User: Which surface of the target does this binder cover? The target is a tetrapyrrole methylase domain-containing protein from Euryarchaeota, possibly just one domain of it.

Target sequence: MIIVGVGAGTGMLTEEGIAKIRAAKLIYGSDRAIELAKPYAAVDAELIEITDYKALRTLPDDAVVLSTGDPLMAGLGYLPGEVIPGISSMQVAFARLKASWTNVAVVNAHGKDHASAISRAVADAAAGHSVFVIADPDFSVAELAKALTAVSADMRIAVCEDLGYSYERVAEGTVVQPPDVRSRLFCVVVGY

Starting 63-residue minibinder: GPIRTIEDLEDKDLSELDDADGEDGFMYLVALADAFDLTDDQKAEVLESPDPRARFREIVRAR

Reply: It covers mostly loops. The binder's third and fourth helices lie across target Y53, K54, R57 and A74 to Y78, and the third also reaches N108 to G111. The binder's N-terminal region meets target K112, D113 and the helix carrying S116 and R120. Every structure and outcome here is computed, with no laboratory measurement behind it.

User: Binder A31 rests on target N108 and H110, and L47 on target Y53 and K54. Suppose A31->H/L47->E were present. Would the variant be a poorer binder?

Reply: Yes, a poorer one, by prediction, and it has no reliable pose. Histidine may crowd alanine's space, or glutamate may be a poor substitute for a nonpolar contact. The parent sequence stays.

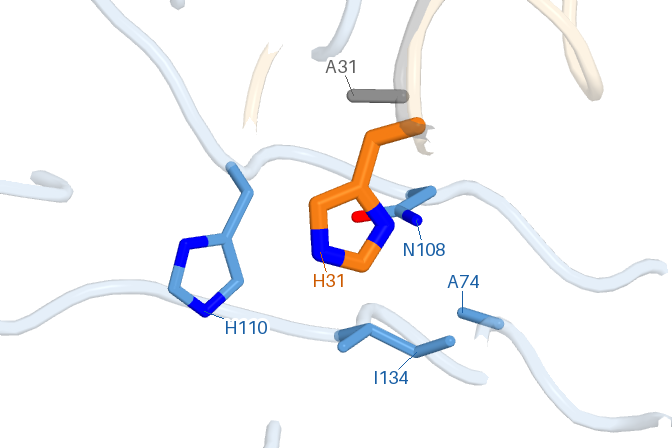
A31->H overlaid on the parent pose near target N108 and H110, with the old side chain gray, the new one orange and target residues blue. The close-ups each come from a single predicted structure, whose polar contacts are dashed; the description keeps to bonds found in a majority of the models.

User: Binder E16 lies against target K112, and G22 grazes target Y53. Does E16->N/G22->A leave binding better or worse?

Reply: Worse, the prediction says, with the placement uncertain. Asparagine gives up a negative charge beside a lysine, and alanine may restrict a loop that needs glycine's flexibility. Either could be responsible.

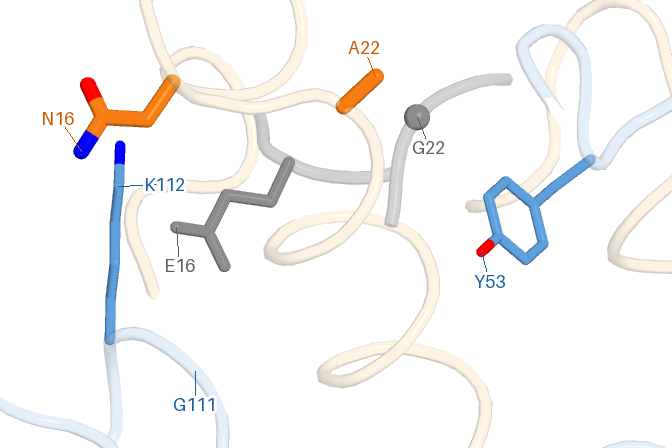
E16->N/G22->A overlaid on the parent pose, with target Y53, G111 and K112.

User: Binder D21 makes a backbone hydrogen bond with target Y53 and touches K54, while D40 sits against target Y78. Would D21->S/D40->F disrupt binding?

Reply: No, it enhances predicted binding. S21 keeps the backbone bond and touches target D52, F40 packs against target L72 and Y78, and binder L47 shifts from Y53 to Y78. Phenylalanine plausibly suits that nonpolar patch better than a charge does, while serine may ease repulsion from D52. This variant becomes the parent sequence.

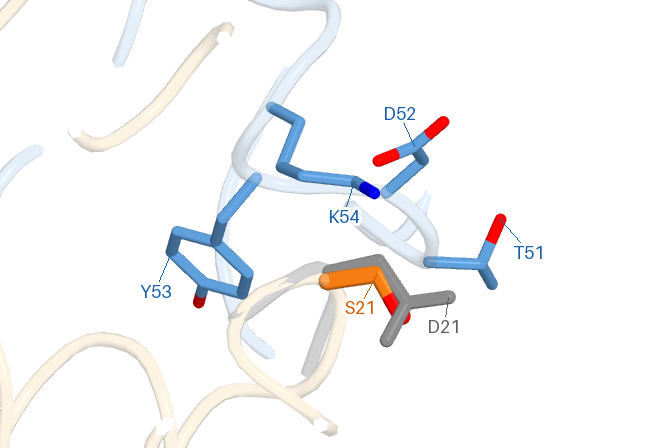
D21->S beside target T51, D52, Y53 and K54.

User: Binder E23 leans on target Y53, and D34 now only brushes target N108 and R120. Does E23->R/D34->P favour binding or disfavour it?

Reply: It strongly disfavours it in the model, which finds no dependable pose. Proline lacks the backbone NH that a helix needs and may distort the third helix, though the charge reversal at 23 could also matter.

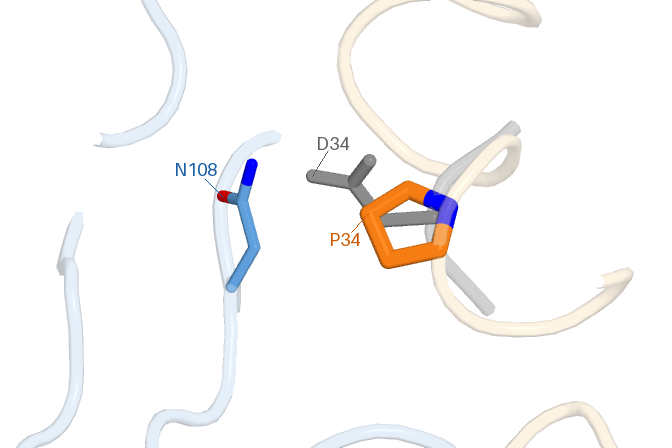
D34->P overlaid on the parent pose, near target N108.

User: Binder A20 is just within reach of target Y53 and K54, and E48 forms a salt bridge with target R57. Is binding impaired by A20->R/E48->D?

Reply: Yes, it is predicted to be impaired, and the docking is uncertain. Aspartate keeps the charge but may be too short for R57, and arginine brings a positive charge near K54.

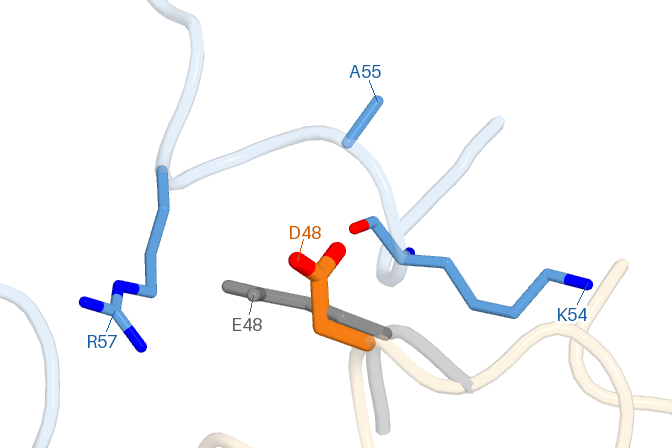
E48->D overlaid on the parent pose, with target K54, A55 and R57.

User: Binder F26 nestles among target Y53, L76 and Y78, and A44 also touches Y78. In which direction does F26->L/A44->T push binding?

Reply: Sharply downward, as computed, leaving no trustworthy pose. Leucine may not fill the space of the aromatic ring, and branched threonine is both bulkier than alanine and less suited to a helix.

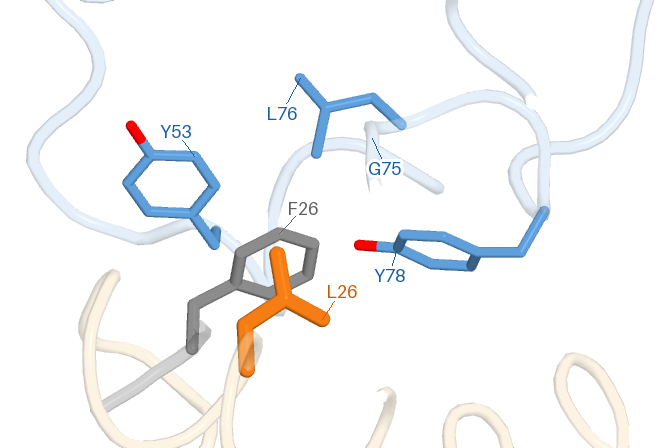
F26->L with target Y53, G75, L76 and Y78.

User: Suppose E23->D/E48->Y were present, changing the glutamates that meet target Y53 and R57. Would this be a poorer binder?

Reply: Yes, a much poorer one is expected, with no settled position on the target. Tyrosine cannot form the salt bridge, and aspartate offers less side chain to lay against Y53. Their separate effects are unknown.

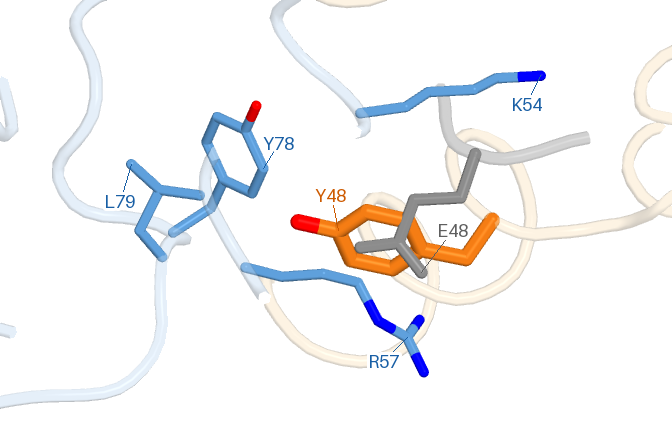
E48->Y with target K54, R57, Y78 and L79.

User: Binder A35 skims target R120, and L47 currently contacts target Y78. Tell me whether A35->D/L47->K leaves binding better or worse.

Reply: Far worse in the prediction, and the pose is unreliable. Variants with either charge at 47 fare poorly, which hints that the position needs a nonpolar side chain, although each carries a second mutation.

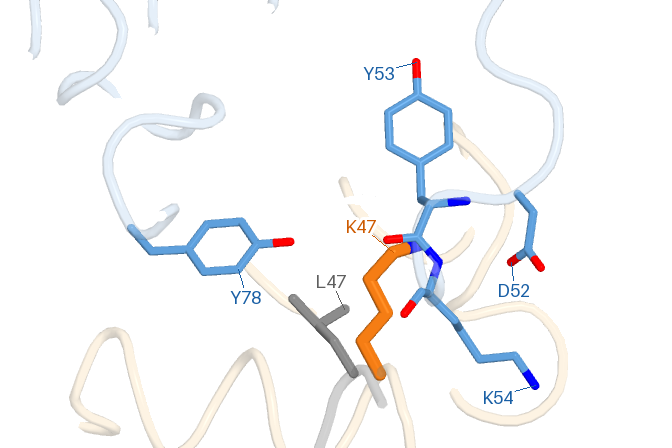
L47->K overlaid on the parent pose, with target D52, Y53, K54 and Y78.

User: Binder I3 has no lasting target contact, and M27 rests on target H110. Would I3->V/M27->N disrupt binding?

Reply: No, modelled binding is greatly enhanced, making this the new parent sequence. V3 still has no steady partner, and N27 still touches H110. Binder E16 gains target G111, S21 leaves target D52, and L47 moves from target Y78 to Y53 and adds a backbone hydrogen bond to K54. A shorter, polar residue at 27 may let the binder settle differently, but the contacts don't clearly explain so large a gain.

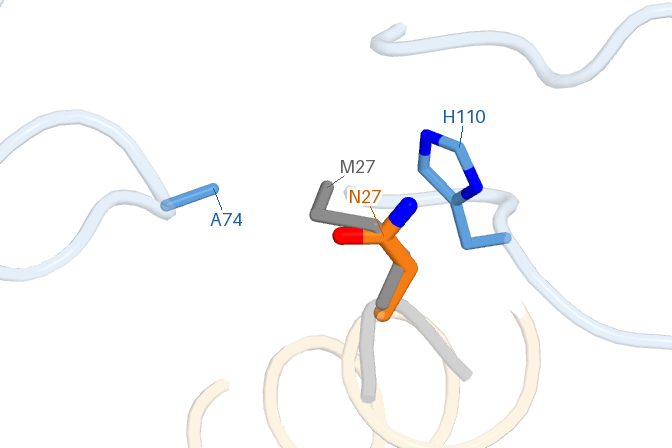
M27->N beside target A74 and H110.

User: Binder R4 hydrogen-bonds to target S116 and sits close to R120, while Y28 lies on target G111. Does R4->L/Y28->F favour binding or disfavour it?

Reply: It favours it, according to the prediction. L4 packs against R120, F28 stays on G111, and the backbone of binder G1 gains a hydrogen bond to target D124. Trading repulsion between arginines for nonpolar contact is a likely reason, though removing the tyrosine hydroxyl may contribute. Both mutations join the parent sequence.

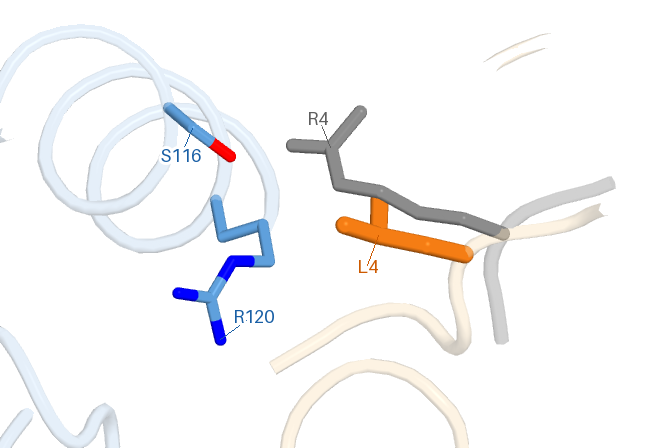
R4->L with target S116 and R120.

User: Binder G1 hydrogen-bonds through its backbone to target V106 and D124, and F40 covers target L72 and Y78. Is binding impaired by G1->S/F40->N?

Reply: Yes, the computed binding is impaired. S1 keeps D124 but loses V106, and N40 keeps Y78 but loses L72. The smaller, polar asparagine probably covers that nonpolar patch less well.

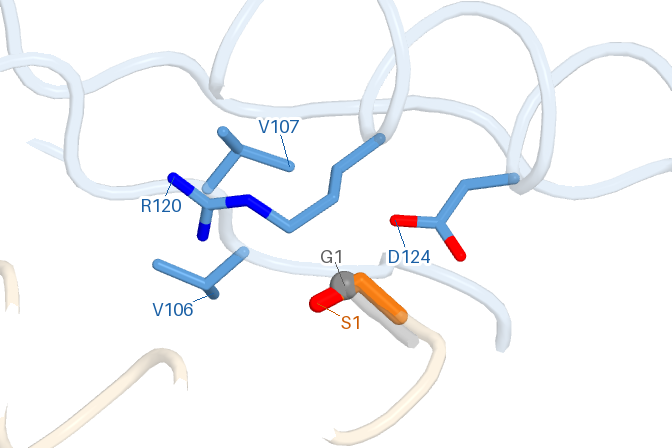
G1->S with target V106, V107, R120 and D124.

User: Binder D11, in the first helix, has no steady target partner. In which direction does D11->S/F40->N push binding, given that it also replaces the ring on L72 and Y78?

Reply: Steeply downward, by prediction. S11 remains without a partner, and N40 again misses target L72. The repeat casts suspicion on F40->N, but the contacts don't explain why this drop is larger.

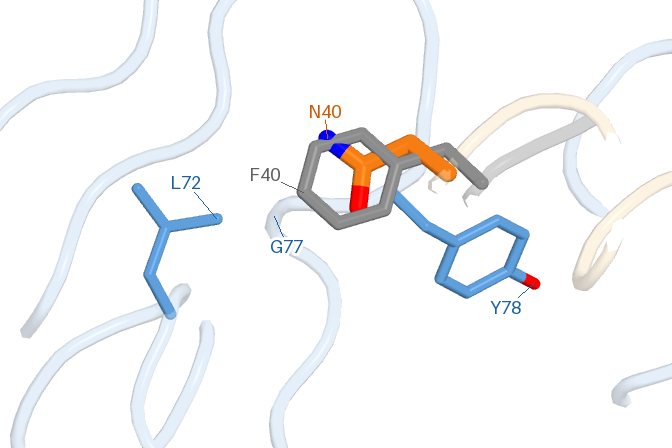
F40->N with target L72, G77 and Y78.

User: Binder P50 sits in a loop with no consistent target contact. Suppose G1->S/P50->E were present, again altering the glycine bonded to V106 and D124. Would binding be poorer?

Reply: No, it is predicted to be about as good as before, so the parent sequence stays. S1 loses target V106, keeps D124 and touches R120, while E50 finds no steady partner. Serine seems tolerable here, which points further toward F40->N as the cause of the earlier loss with G1->S.

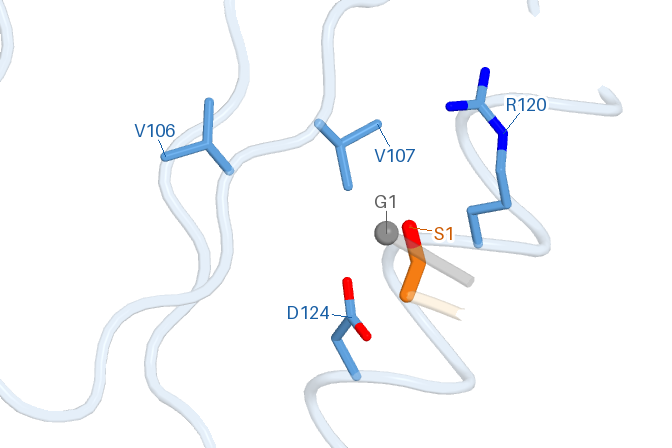
G1->S beside target V106, V107, R120 and D124.

User: Binder K43 lies against target Y78. Does G1->S/K43->M, changing it along with that terminal glycine, leave binding better or worse?

Reply: Much worse, as modelled. M43 still touches Y78, but S1 loses both hydrogen bonds and only grazes target R120. Binder L4 leaves R120 and L47 leaves Y53 and K54, although D34 picks up target N108. Since G1->S is tolerated in another variant, K43->M is the likelier cause, perhaps because lysine's charge helps position the helix.

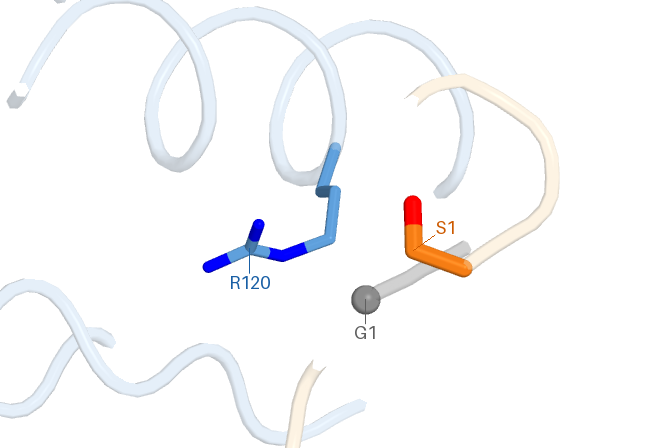
G1->S near target R120, with the parent binder overlaid on the new pose.

User: Binder A44 is tucked against target R57 and Y78, and G1 holds V106 and D124. Would G1->K/A44->E disrupt binding?

Reply: Yes, predicted binding is severely disrupted. E44 forms a salt bridge with R57 but loses Y78. K1 bonds to the V106 backbone, loses D124 and puts its charge near target R120. Binder L47 loses Y53, and both L47 and S49 lose their backbone bonds to target K54. The new salt bridge may come at the price of displacing the fourth helix.

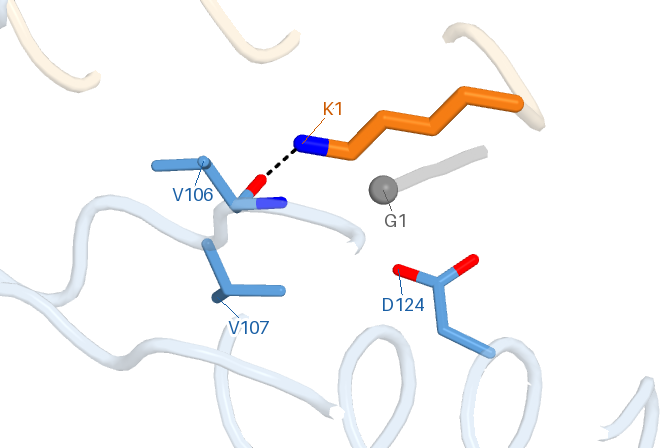
G1->K with target V106, V107 and D124, and the parent binder overlaid on the new pose.

User: What about the alanine on target N108 and H110, and the phenylalanine on target L72 and Y78? Does A31->G/F40->Y favour binding or disfavour it?

Reply: The model heavily disfavours it. Y40 keeps both partners, while G31 hardly reaches its own. Binder L4 slides from target R120 to S116, D34 meets N108, and E16 trades its contacts with G111 and the K112 backbone for a K112 salt bridge. Glycine may leave a gap and loosen the helix, though the added hydroxyl at 40 could also carry a cost.

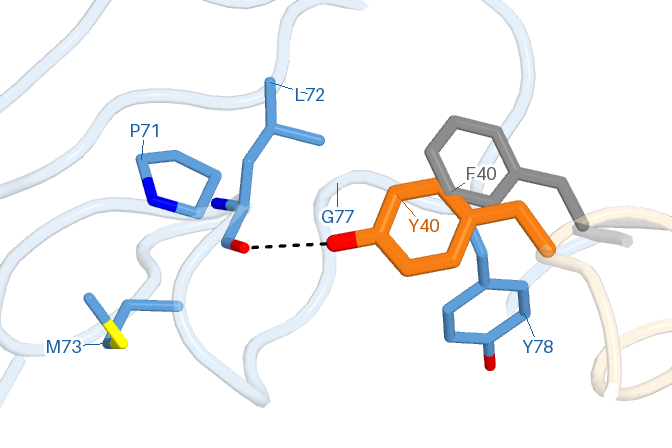
F40->Y with target P71, L72, M73, G77 and Y78.

User: Binder S21 pairs its backbone with target Y53 and touches K54, and E48 pairs its charge with target R57. Is binding impaired by S21->Q/E48->A?

Reply: Yes, heavily impaired in the prediction, with no credible pose. Alanine removes the salt bridge, and glutamine may crowd the loop. Aspartate, tyrosine and alanine at 48 all accompany losses, suggesting that both reach and charge matter.

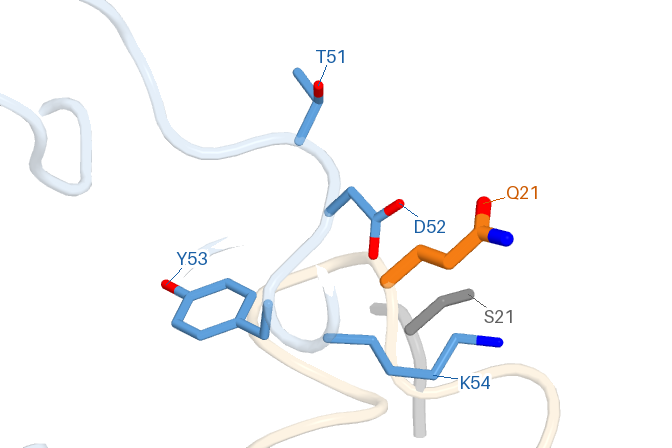
S21->Q with target T51, D52, Y53 and K54.

User: With binder G1 on target V106 and D124, and E23 on target Y53, in which direction does G1->R/E23->V push binding?

Reply: Far downward, as computed, and the binder cannot be placed with confidence. Arginine may be repelled by target R120, as lysine may be. Valine is short and a poor helix former, so it may not replace glutamate against Y53.

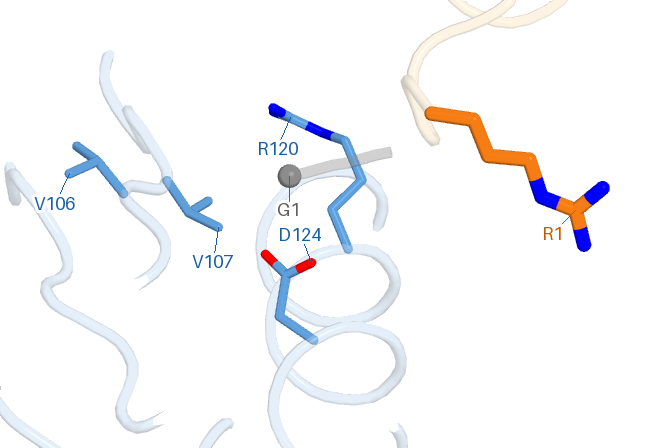
G1->R overlaid on the parent pose, with target V106, V107, R120 and D124.

User: Which design comes out best, and what does this target want from a binder?

Reply: The best carries I3->V/R4->L/D21->S/M27->N/Y28->F/D40->F. It is predicted to bind far better than the starting design, with a confidently modelled interface.

Final sequence: GPVLTIEDLEDKDLSELDDASGEDGFNFLVALADAFDLTFDQKAEVLESPDPRARFREIVRAR

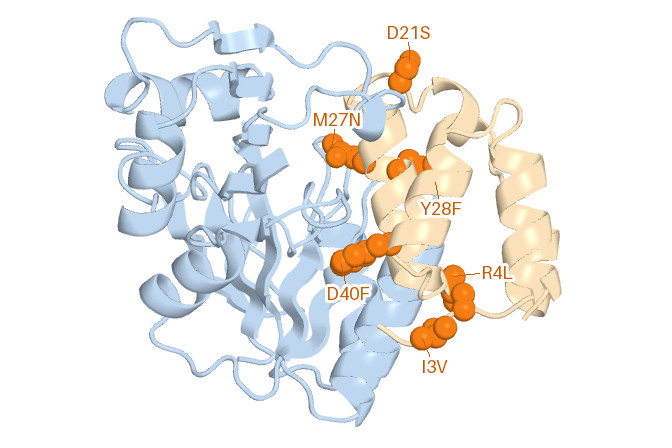
The final complex, with the target pale blue, the binder pale orange and side chains that differ from the start as orange spheres.

The mutations come in pairs, so preferences at single positions are inferences. The predictions favour nonpolar cover for target Y53, L72, L76 and Y78, supplied by binder F26, F40 and L47, with K43 alongside Y78. They favour alanine at binder 31 and 44, where the fit appears close, and full-length glutamates at 16, 23 and 48, facing target K112, Y53 and R57.

Around the edges, they favour a small residue at binder 21 whose backbone pairs with target Y53, N27 on H110, F28 on G111, L4 on R120, and glycine or perhaps serine at position 1 near D124. They weigh against positive charge near target R120, charge at binder 47, a small polar residue at 40, and proline or glycine within the third helix.